# Binding a DUF3343 domain-containing protein with a nanobody

The surface this nanobody covers joins a helical stretch, neighbouring strands and a loop near the N terminus. It belongs to the target, a DUF3343 domain-containing protein from Clostridium.

Target sequence: MAYYNNDNKEYIVVFQSYNGAIYLYNKLLRERCKAEIISTPCRISAGCTQSIKFKCEYMDIVQKNLKLYNIPIKGIYEIVKSNKRFNYVKIM

Starting binder: QVQLQESGGGLVQPGGSLRLSCAASGTTISNKIMGWYRQAPGKERELVASISSVDMLNYAESVEGRFTISRDNVKNTLYLQMNSLKPEDTAMYYCRDFKRNSWGQGTQVTVSS

Computed backbone of the complex, before any changes:
């Protein structure tokens, strides 16, 4: 069997519209989720937009709020670190 | 302690079908994001399919329409139904619990004529 240690992985949710990021962020604050507004990595989106970065422990809360408030997203990406580089893998 | 055990792989002809299973213990798979990855020799491991905590589905472009991810909460088992298999699908297939970053040992799928 191959098992890996549980790391505290980071994710970003990328929105279809600018207002989605702010809207979700305010909901997450009310639920005491530690989340961070960031500029969307250019590798993911041609335009400079805002996204929300969060740790894996908040994934369920993030997805719950996205569904509850019907917030349109382009996707959820896992941040994969390699030395001095960040790669982004779409997982939703 | 979380353990994931994949099974259901094997040798199959092109166009055939297989259903992979990932039995979980030490955790439940309901209400969790889970996924299937694959790794061919000499290639990086790639995401094949995922199912979110609210049952939203995501598929790699190369398998969309042919593969179906699902879970059975009673059996605590994640499935990958693979139809219309191609030689390019030959790989070791792994299930993953994203929250714990836990992986199984893999099950081999070989598609050859």
């Amino acid at each position: 069997m191959a098992y890996y240690n549980n790391d505290n992985k980071e994710y970003i949710v990328v929105f279809q519209s600018y207002n989605g990021a702010i809207y979700l962020y305010n909901k997450l604050l009310r639920e005491r989720c530690k989340a961070e507004i960031i500029s969307t990595p250019c590798r993911i989106s041609a335009g400079c937009t805002q996204s929300i970065k969060f740790k894996c422990e908040y994934m369920d809360i993030v997805q719950k709020n996205l569904k509850l408030y019907n917030i349109p997203i382009k996707g959820i990406y896992e941040i994969v670190k390699s030395n001095k580089r960040f790669n982004y893998v779409k997982i939703m | 302690q979380v353990q994931l055990q994949e099974s259901g792989g094997g040798l199959v002809q092109p166009g055939g079908s297989l259903r992979l299973s990932c039995a979980a213990s030490g955790t439940t798979i309901s209400n969790k994001i889970m996924g299937w990855y694959r790794q061919a020799p000499g290639k990086e491991r790639e995401l094949v399919a995922s199912i979110s905590s609210v049952d939203m589905l995501n598929y790699a472009e190369s398998v969309e329409g042919r593969f179906t991810i699902s879970r059975d909460n009673v059996k605590n088992t994640l499935y990958l139904q693979m139809n219309s298999l191609k030689p390019e699908d030959t790989a070791m297939y792994y299930c993953r619990d994203f929250k714990r970053n836990s992986w199984g040992q893999g099950t081999q799928v070989t598609v050859s004529s």

All structures and binding effects described here are predictions, not measurements. Numbering runs sequentially along each chain and follows no antibody scheme. Every swap is made in the binder, and each round is compared with the running best, initially the starting design.

## CDR3 beside the target's N terminus

Is Arg100Glu predicted to improve on the running best? No, the two are roughly equal. In CDR3, Arg100 only grazes target Asn6, and glutamate makes no lasting contact. Reversing a charge probably matters little at so peripheral a position. The starting design stays.

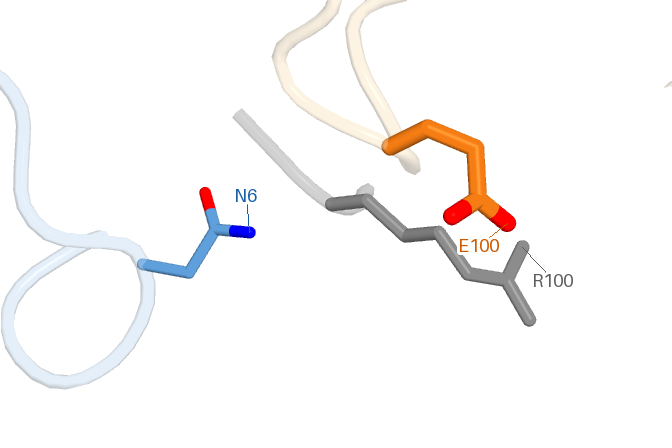
Arg100Glu beside target Asn6, with the old side chain gray, the new one orange and the target blue. Each close-up shows one of several predicted models, with close polar atoms joined by dashes; the description keeps to bonds found in a majority of the models.

## CDR2 between helix and strand

Could Ser52Met with Leu57Thr give a tighter hold? Yes, the predicted hold is far tighter, and this becomes the running best. Ser52 hydrogen-bonds to target Gln63 and rests against target Met92, whereas methionine packs against both. Its long, flexible side chain may fill that space better. Thr57 brushes target Met92, where leucine had no steady contact.

In CDR1, Lys32 gains a salt bridge to target Asp60, Ile33 reaches target Met59, and the Asn31 backbone bonds to target Gln63. Some packing on target Lys67 and Ile91 is lost. Neither swap can be credited separately.

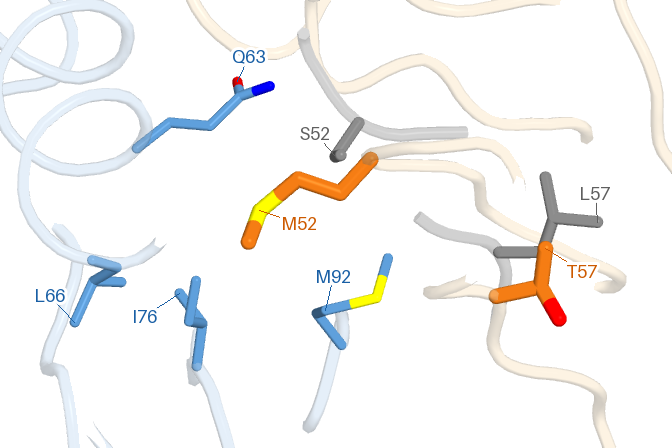
Ser52Met and Leu57Thr with target Gln63, Leu66, Ile76 and Met92.

Is Lys32Asn with Met52Lys favourable for binding? No, it is predicted to be strongly unfavourable, and no reliable pose emerges. Asparagine cannot keep the salt bridge to target Asp60, while lysine brings a charge to where methionine lay against target Gln63 and Met92. Either could be responsible.

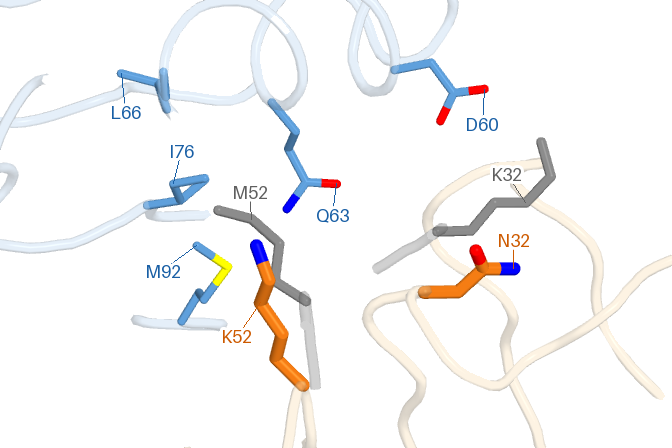
Lys32Asn and Met52Lys with target Asp60, Gln63 and Met92.

Does Asn58Leu improve on the running best? No, it is a large predicted step backward. Asn58 of CDR2 lies against target Met92, and with leucine the binder cannot be placed confidently. Since the two side chains are similar in size, the loss of polarity may be what matters.

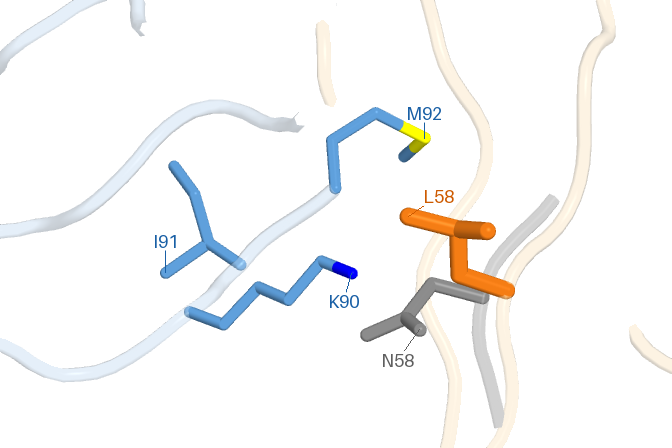
Asn58Leu, laid onto the earlier pose, near target Lys90, Ile91 and Met92.

Could Ser53Gln with Asn58Met tighten the hold? No, the computed hold is much looser. Ser53 had skimmed target Lys67 and Asn58 had touched target Met92, but the variant has no dependable pose. This fits a dislike of nonpolar residues at binder position 58, though the larger glutamine may contribute.

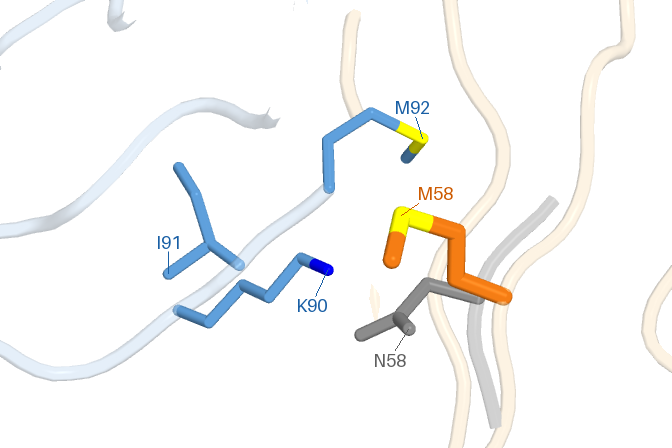
Asn58Met, laid onto the earlier pose, near target Lys90, Ile91 and Met92.

## The target's Lys9 loop and terminal strand

Is Asn101Phe a favourable change? No, the prediction is sharply unfavourable. Asn101 of CDR3 sits against target Lys9, and phenylalanine leaves the binding pose uncertain. A bulky ring plausibly fits poorly beside this polar loop.

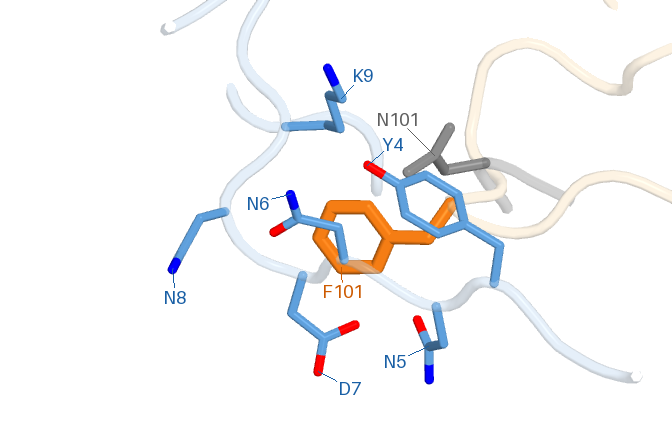
Asn101Phe, laid onto the earlier pose, beside target Tyr4 through Lys9.

Would Ser50Asp be an improvement? No, it is predicted to be far worse, with no trustworthy placement. Ser50 of CDR2 hydrogen-bonds to the backbone of target Ile91. Aspartate normally cannot donate a hydrogen bond as a hydroxyl can, and its charge is probably costly so near the strand.

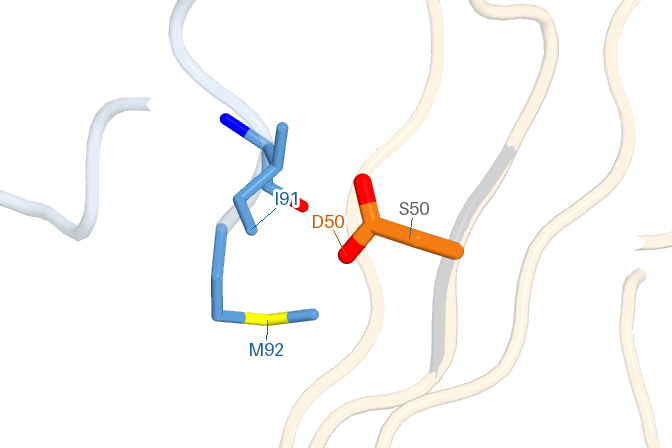
Ser50Asp, laid onto the earlier pose, beside target Ile91 and Met92.

Could Asn58Phe with Asn101Asp strengthen the grip? No, the modelled grip is far weaker. The asparagines had met target Met92 and Lys9 respectively, and their replacements yield no convincing pose. Aspartate might seem a natural partner for lysine, but its effect cannot be separated from that of another nonpolar residue at binder position 58.

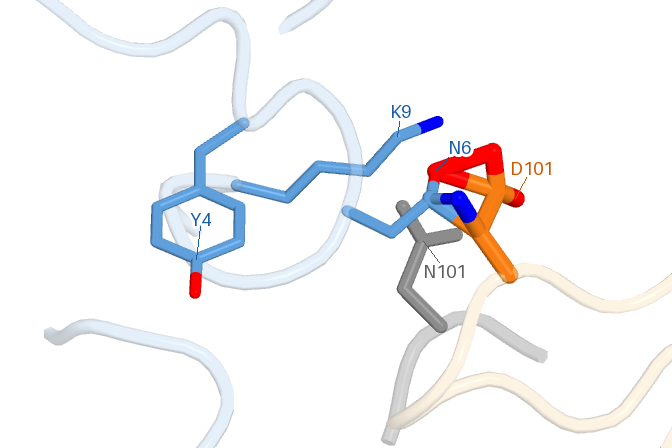
Asn101Asp with target Tyr4, Asn6 and Lys9.

## CDR1 and CDR2 around target Gln63

Is Ile33Ser with Met56Trp favourable? It is predicted to be neutral, so neither swap is kept. Serine gives up packing on target Met59, Ile91 and Met92 but still hydrogen-bonds to target Gln63. Tryptophan keeps target Met92 and trades target Ile73 for Lys67. New bonds from binder Ser53 to target Gln63 may help offset the losses.

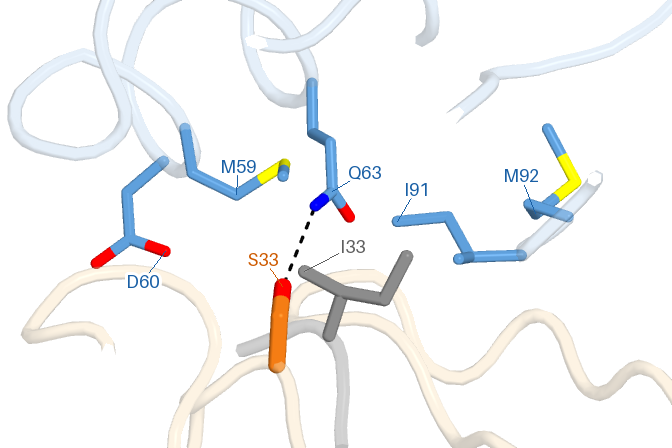
Ile33Ser among target Met59, Asp60, Gln63, Ile91 and Met92.

## Along CDR3

Does Phe98Leu with Arg100Tyr improve the design? No, it falls far behind in prediction and has no reliable pose. Phe98 packs against target Tyr11 and Ile91, with a backbone hydrogen bond to the tyrosine, whereas Arg100 only brushes target Tyr4 and Asn5. Losing the phenylalanine ring is the likelier cause, though it is not isolated here.

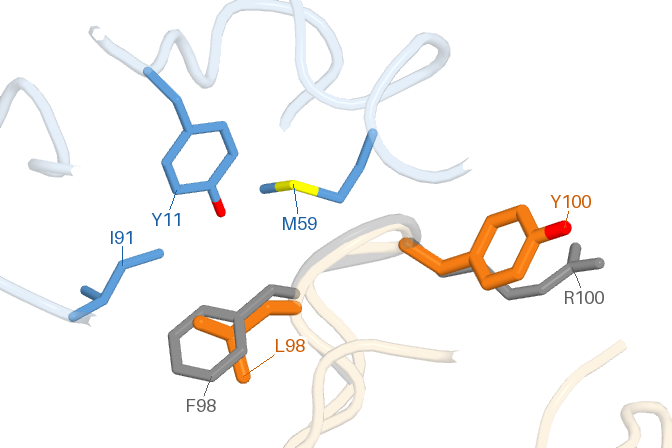
Phe98Leu and Arg100Tyr, laid onto the earlier pose, with target Tyr11, Met59 and Ile91.

Could Asn101Arg give a tighter hold? No, a much looser one is expected. Arginine still touches target Lys9 but brings like charges together. The binder shifts, gaining framework contacts with target Lys90 and Met92 while losing CDR1 bonds to target Asp60 and Gln63. Repulsion may contribute, but uncharged phenylalanine also fares badly here, suggesting that size matters.

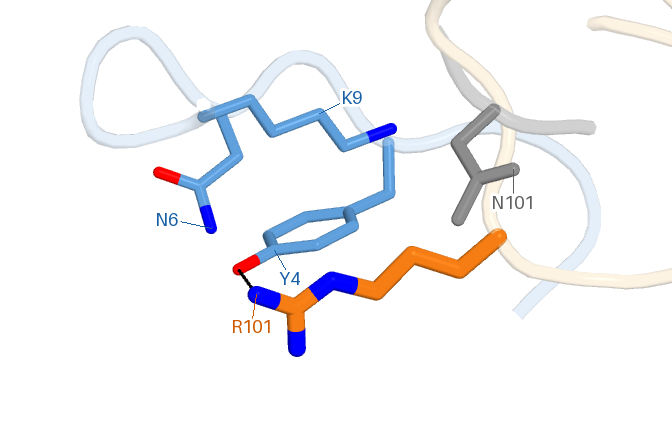
Asn101Arg near target Tyr4, Asn6 and Lys9, with the old binder laid onto the new pose.

Is Lys99Ser favourable for binding? Yes, it is predicted to be, and it joins the running best. Lysine lay along target Glu57, Met59 and Asp60, forming a salt bridge with the last. Serine keeps target Met59 and hydrogen-bonds to Asp60 instead. Binder Met52 gains contact with target Lys67, while Ile33 leaves target Ile91 and Met92. A smaller residue may let the loops settle better, outweighing the lost salt bridge.

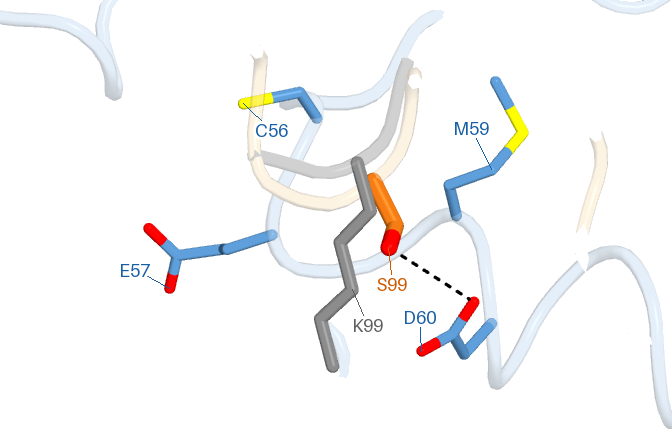
Lys99Ser with target Cys56, Glu57, Met59 and Asp60.

## The loops across helix and strands

Is Ser53Thr with Phe98Ile an improvement? No, it is a predicted step backward. Threonine loses serine's faint contact with target Lys67. Isoleucine still meets target Tyr11 and Ile91, but the backbone bond to the tyrosine disappears, as does the bond from binder Ser99 to target Asp60. This again suggests, without proving, a preference for the ring.

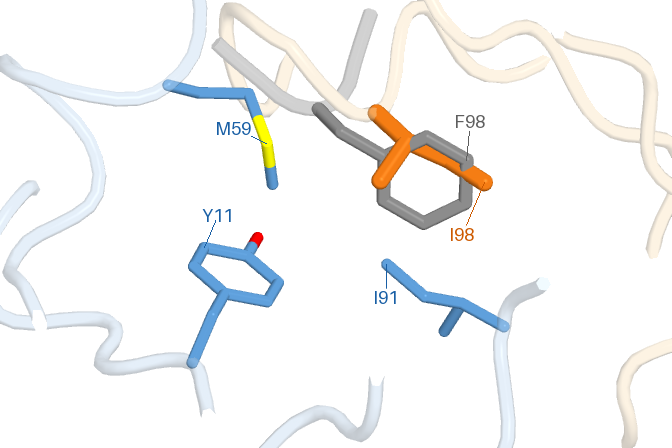
Phe98Ile with target Tyr11, Met59 and Ile91.

Could Ile51Asn tighten the hold? No, the computed hold loosens. Ile51 of CDR2 scarcely reaches target Met92, and asparagine has no stable contact. Neighbouring Met52 loses target Lys67, although CDR1 gains some contacts. The effect may be indirect, with isoleucine supporting the shape of CDR2.

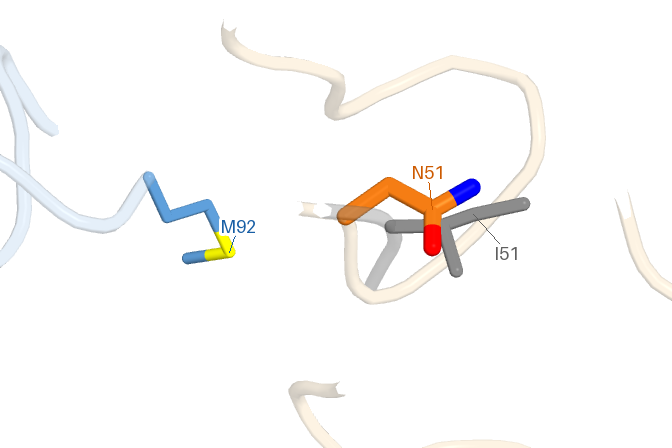
Ile51Asn near target Met92.

Is Ser53Leu with Asn101His favourable? No, the prediction is unfavourable. Both side chains touch more of the target: leucine packs against its Gln63 and Lys67, and histidine against its Lys9 and Cys56. However, hydrogen bonds from binder positions 101, 52 and 99 to target Asn6, Lys67 and Asp60 are lost. The extra bulk apparently does not repay them.

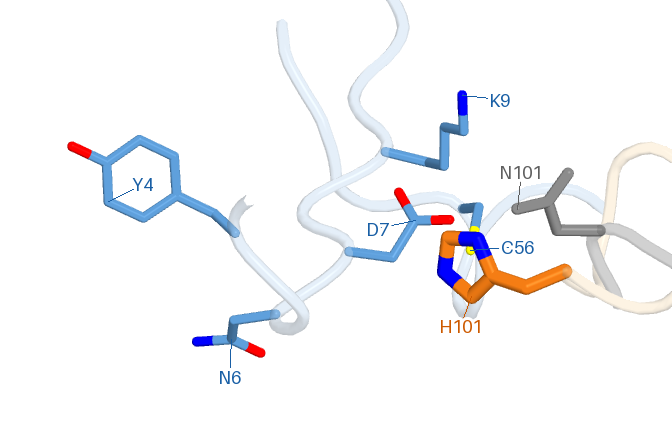
Asn101His with target Tyr4, Asn6, Asp7, Lys9 and Cys56.

Does Ile33Leu with Met56Ile improve on the running best? Yes, it is a predicted improvement, and both swaps carry forward. Ile33 had contacted target Met59 and Gln63, whereas leucine spans target Met59, Ile91 and Met92. Ile56 keeps target Met92 but lets go of Ile73. Leucine's shape may suit the nonpolar patch between helix and strand, though either swap could supply the gain.

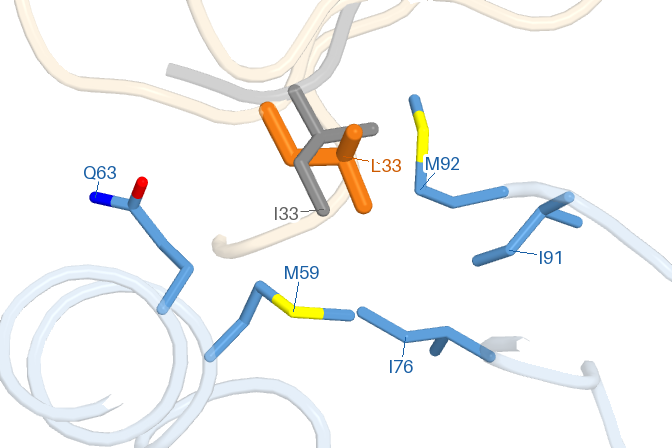
Ile33Leu among target Met59, Gln63, Ile76, Ile91 and Met92.

Could Val54Ser with Asn58Lys give a tighter hold? Yes, the predicted hold is tighter, and both are kept. Serine lightly touches target Lys67, where valine made no steady contact. Lysine retains target Met92 and adds Lys90, while binder Met52 reaches target Ile73. Unlike leucine, methionine or phenylalanine, lysine offers packing with a water-friendly tip, which may suit position 58. The gain still belongs to the pair.

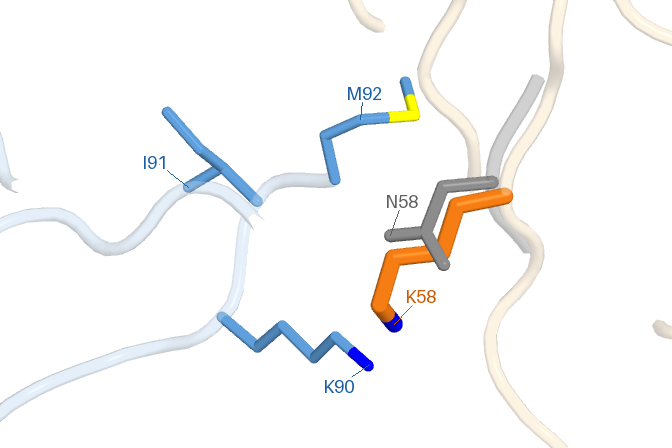
Asn58Lys with target Lys90, Ile91 and Met92.

## The whole interface

The best design carries Ile33Leu, Ser52Met, Val54Ser, Met56Ile, Leu57Thr, Asn58Lys and Lys99Ser. It is predicted to bind far better than the start, with a confidently modelled interface.

Final binder: QVQLQESGGGLVQPGGSLRLSCAASGTTISNKLMGWYRQAPGKERELVASIMSSDITKYAESVEGRFTISRDNVKNTLYLQMNSLKPEDTAMYYCRDFSRNSWGQGTQVTVSS

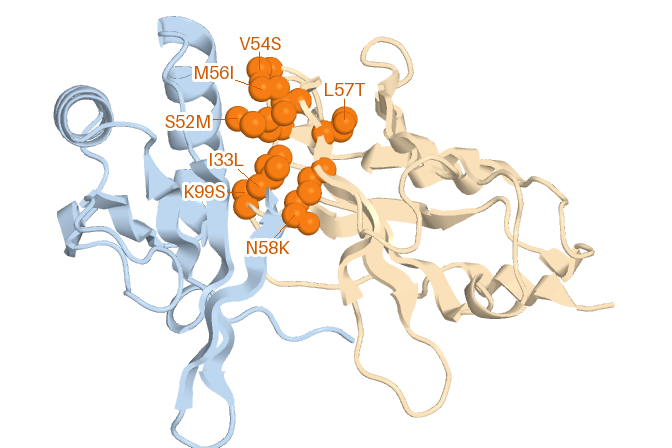
The final complex, with the target pale blue, the binder pale orange and side chains that differ from the start as orange spheres.

The predictions favour nonpolar side chains at the centre of the site. Binder Leu33 spans target Met59, Ile91 and Met92, binder Met52 meets target Ile73 and Met92, and the ring of binder Phe98 lies against target Tyr11, Met59 and Ile91.

Around them, the predictions favour small polar residues: Ser50 at the backbone of target Ile91, Ser53 at target Gln63, Asn101 beside target Lys9, and serine over lysine at binder position 99. Salt bridges join binder Lys32 to target Asp60 and binder Arg96, which is never varied, to target Glu78. Binder position 58 appears to need a polar or charged end.

The binder changes to avoid, on these predictions, are aspartate at 50, asparagine in place of Ile51, nonpolar residues at 58 and bulky ones at 101. Paired swaps also caution against a charge at 52, enlarging Ser53 and removing the ring at 98.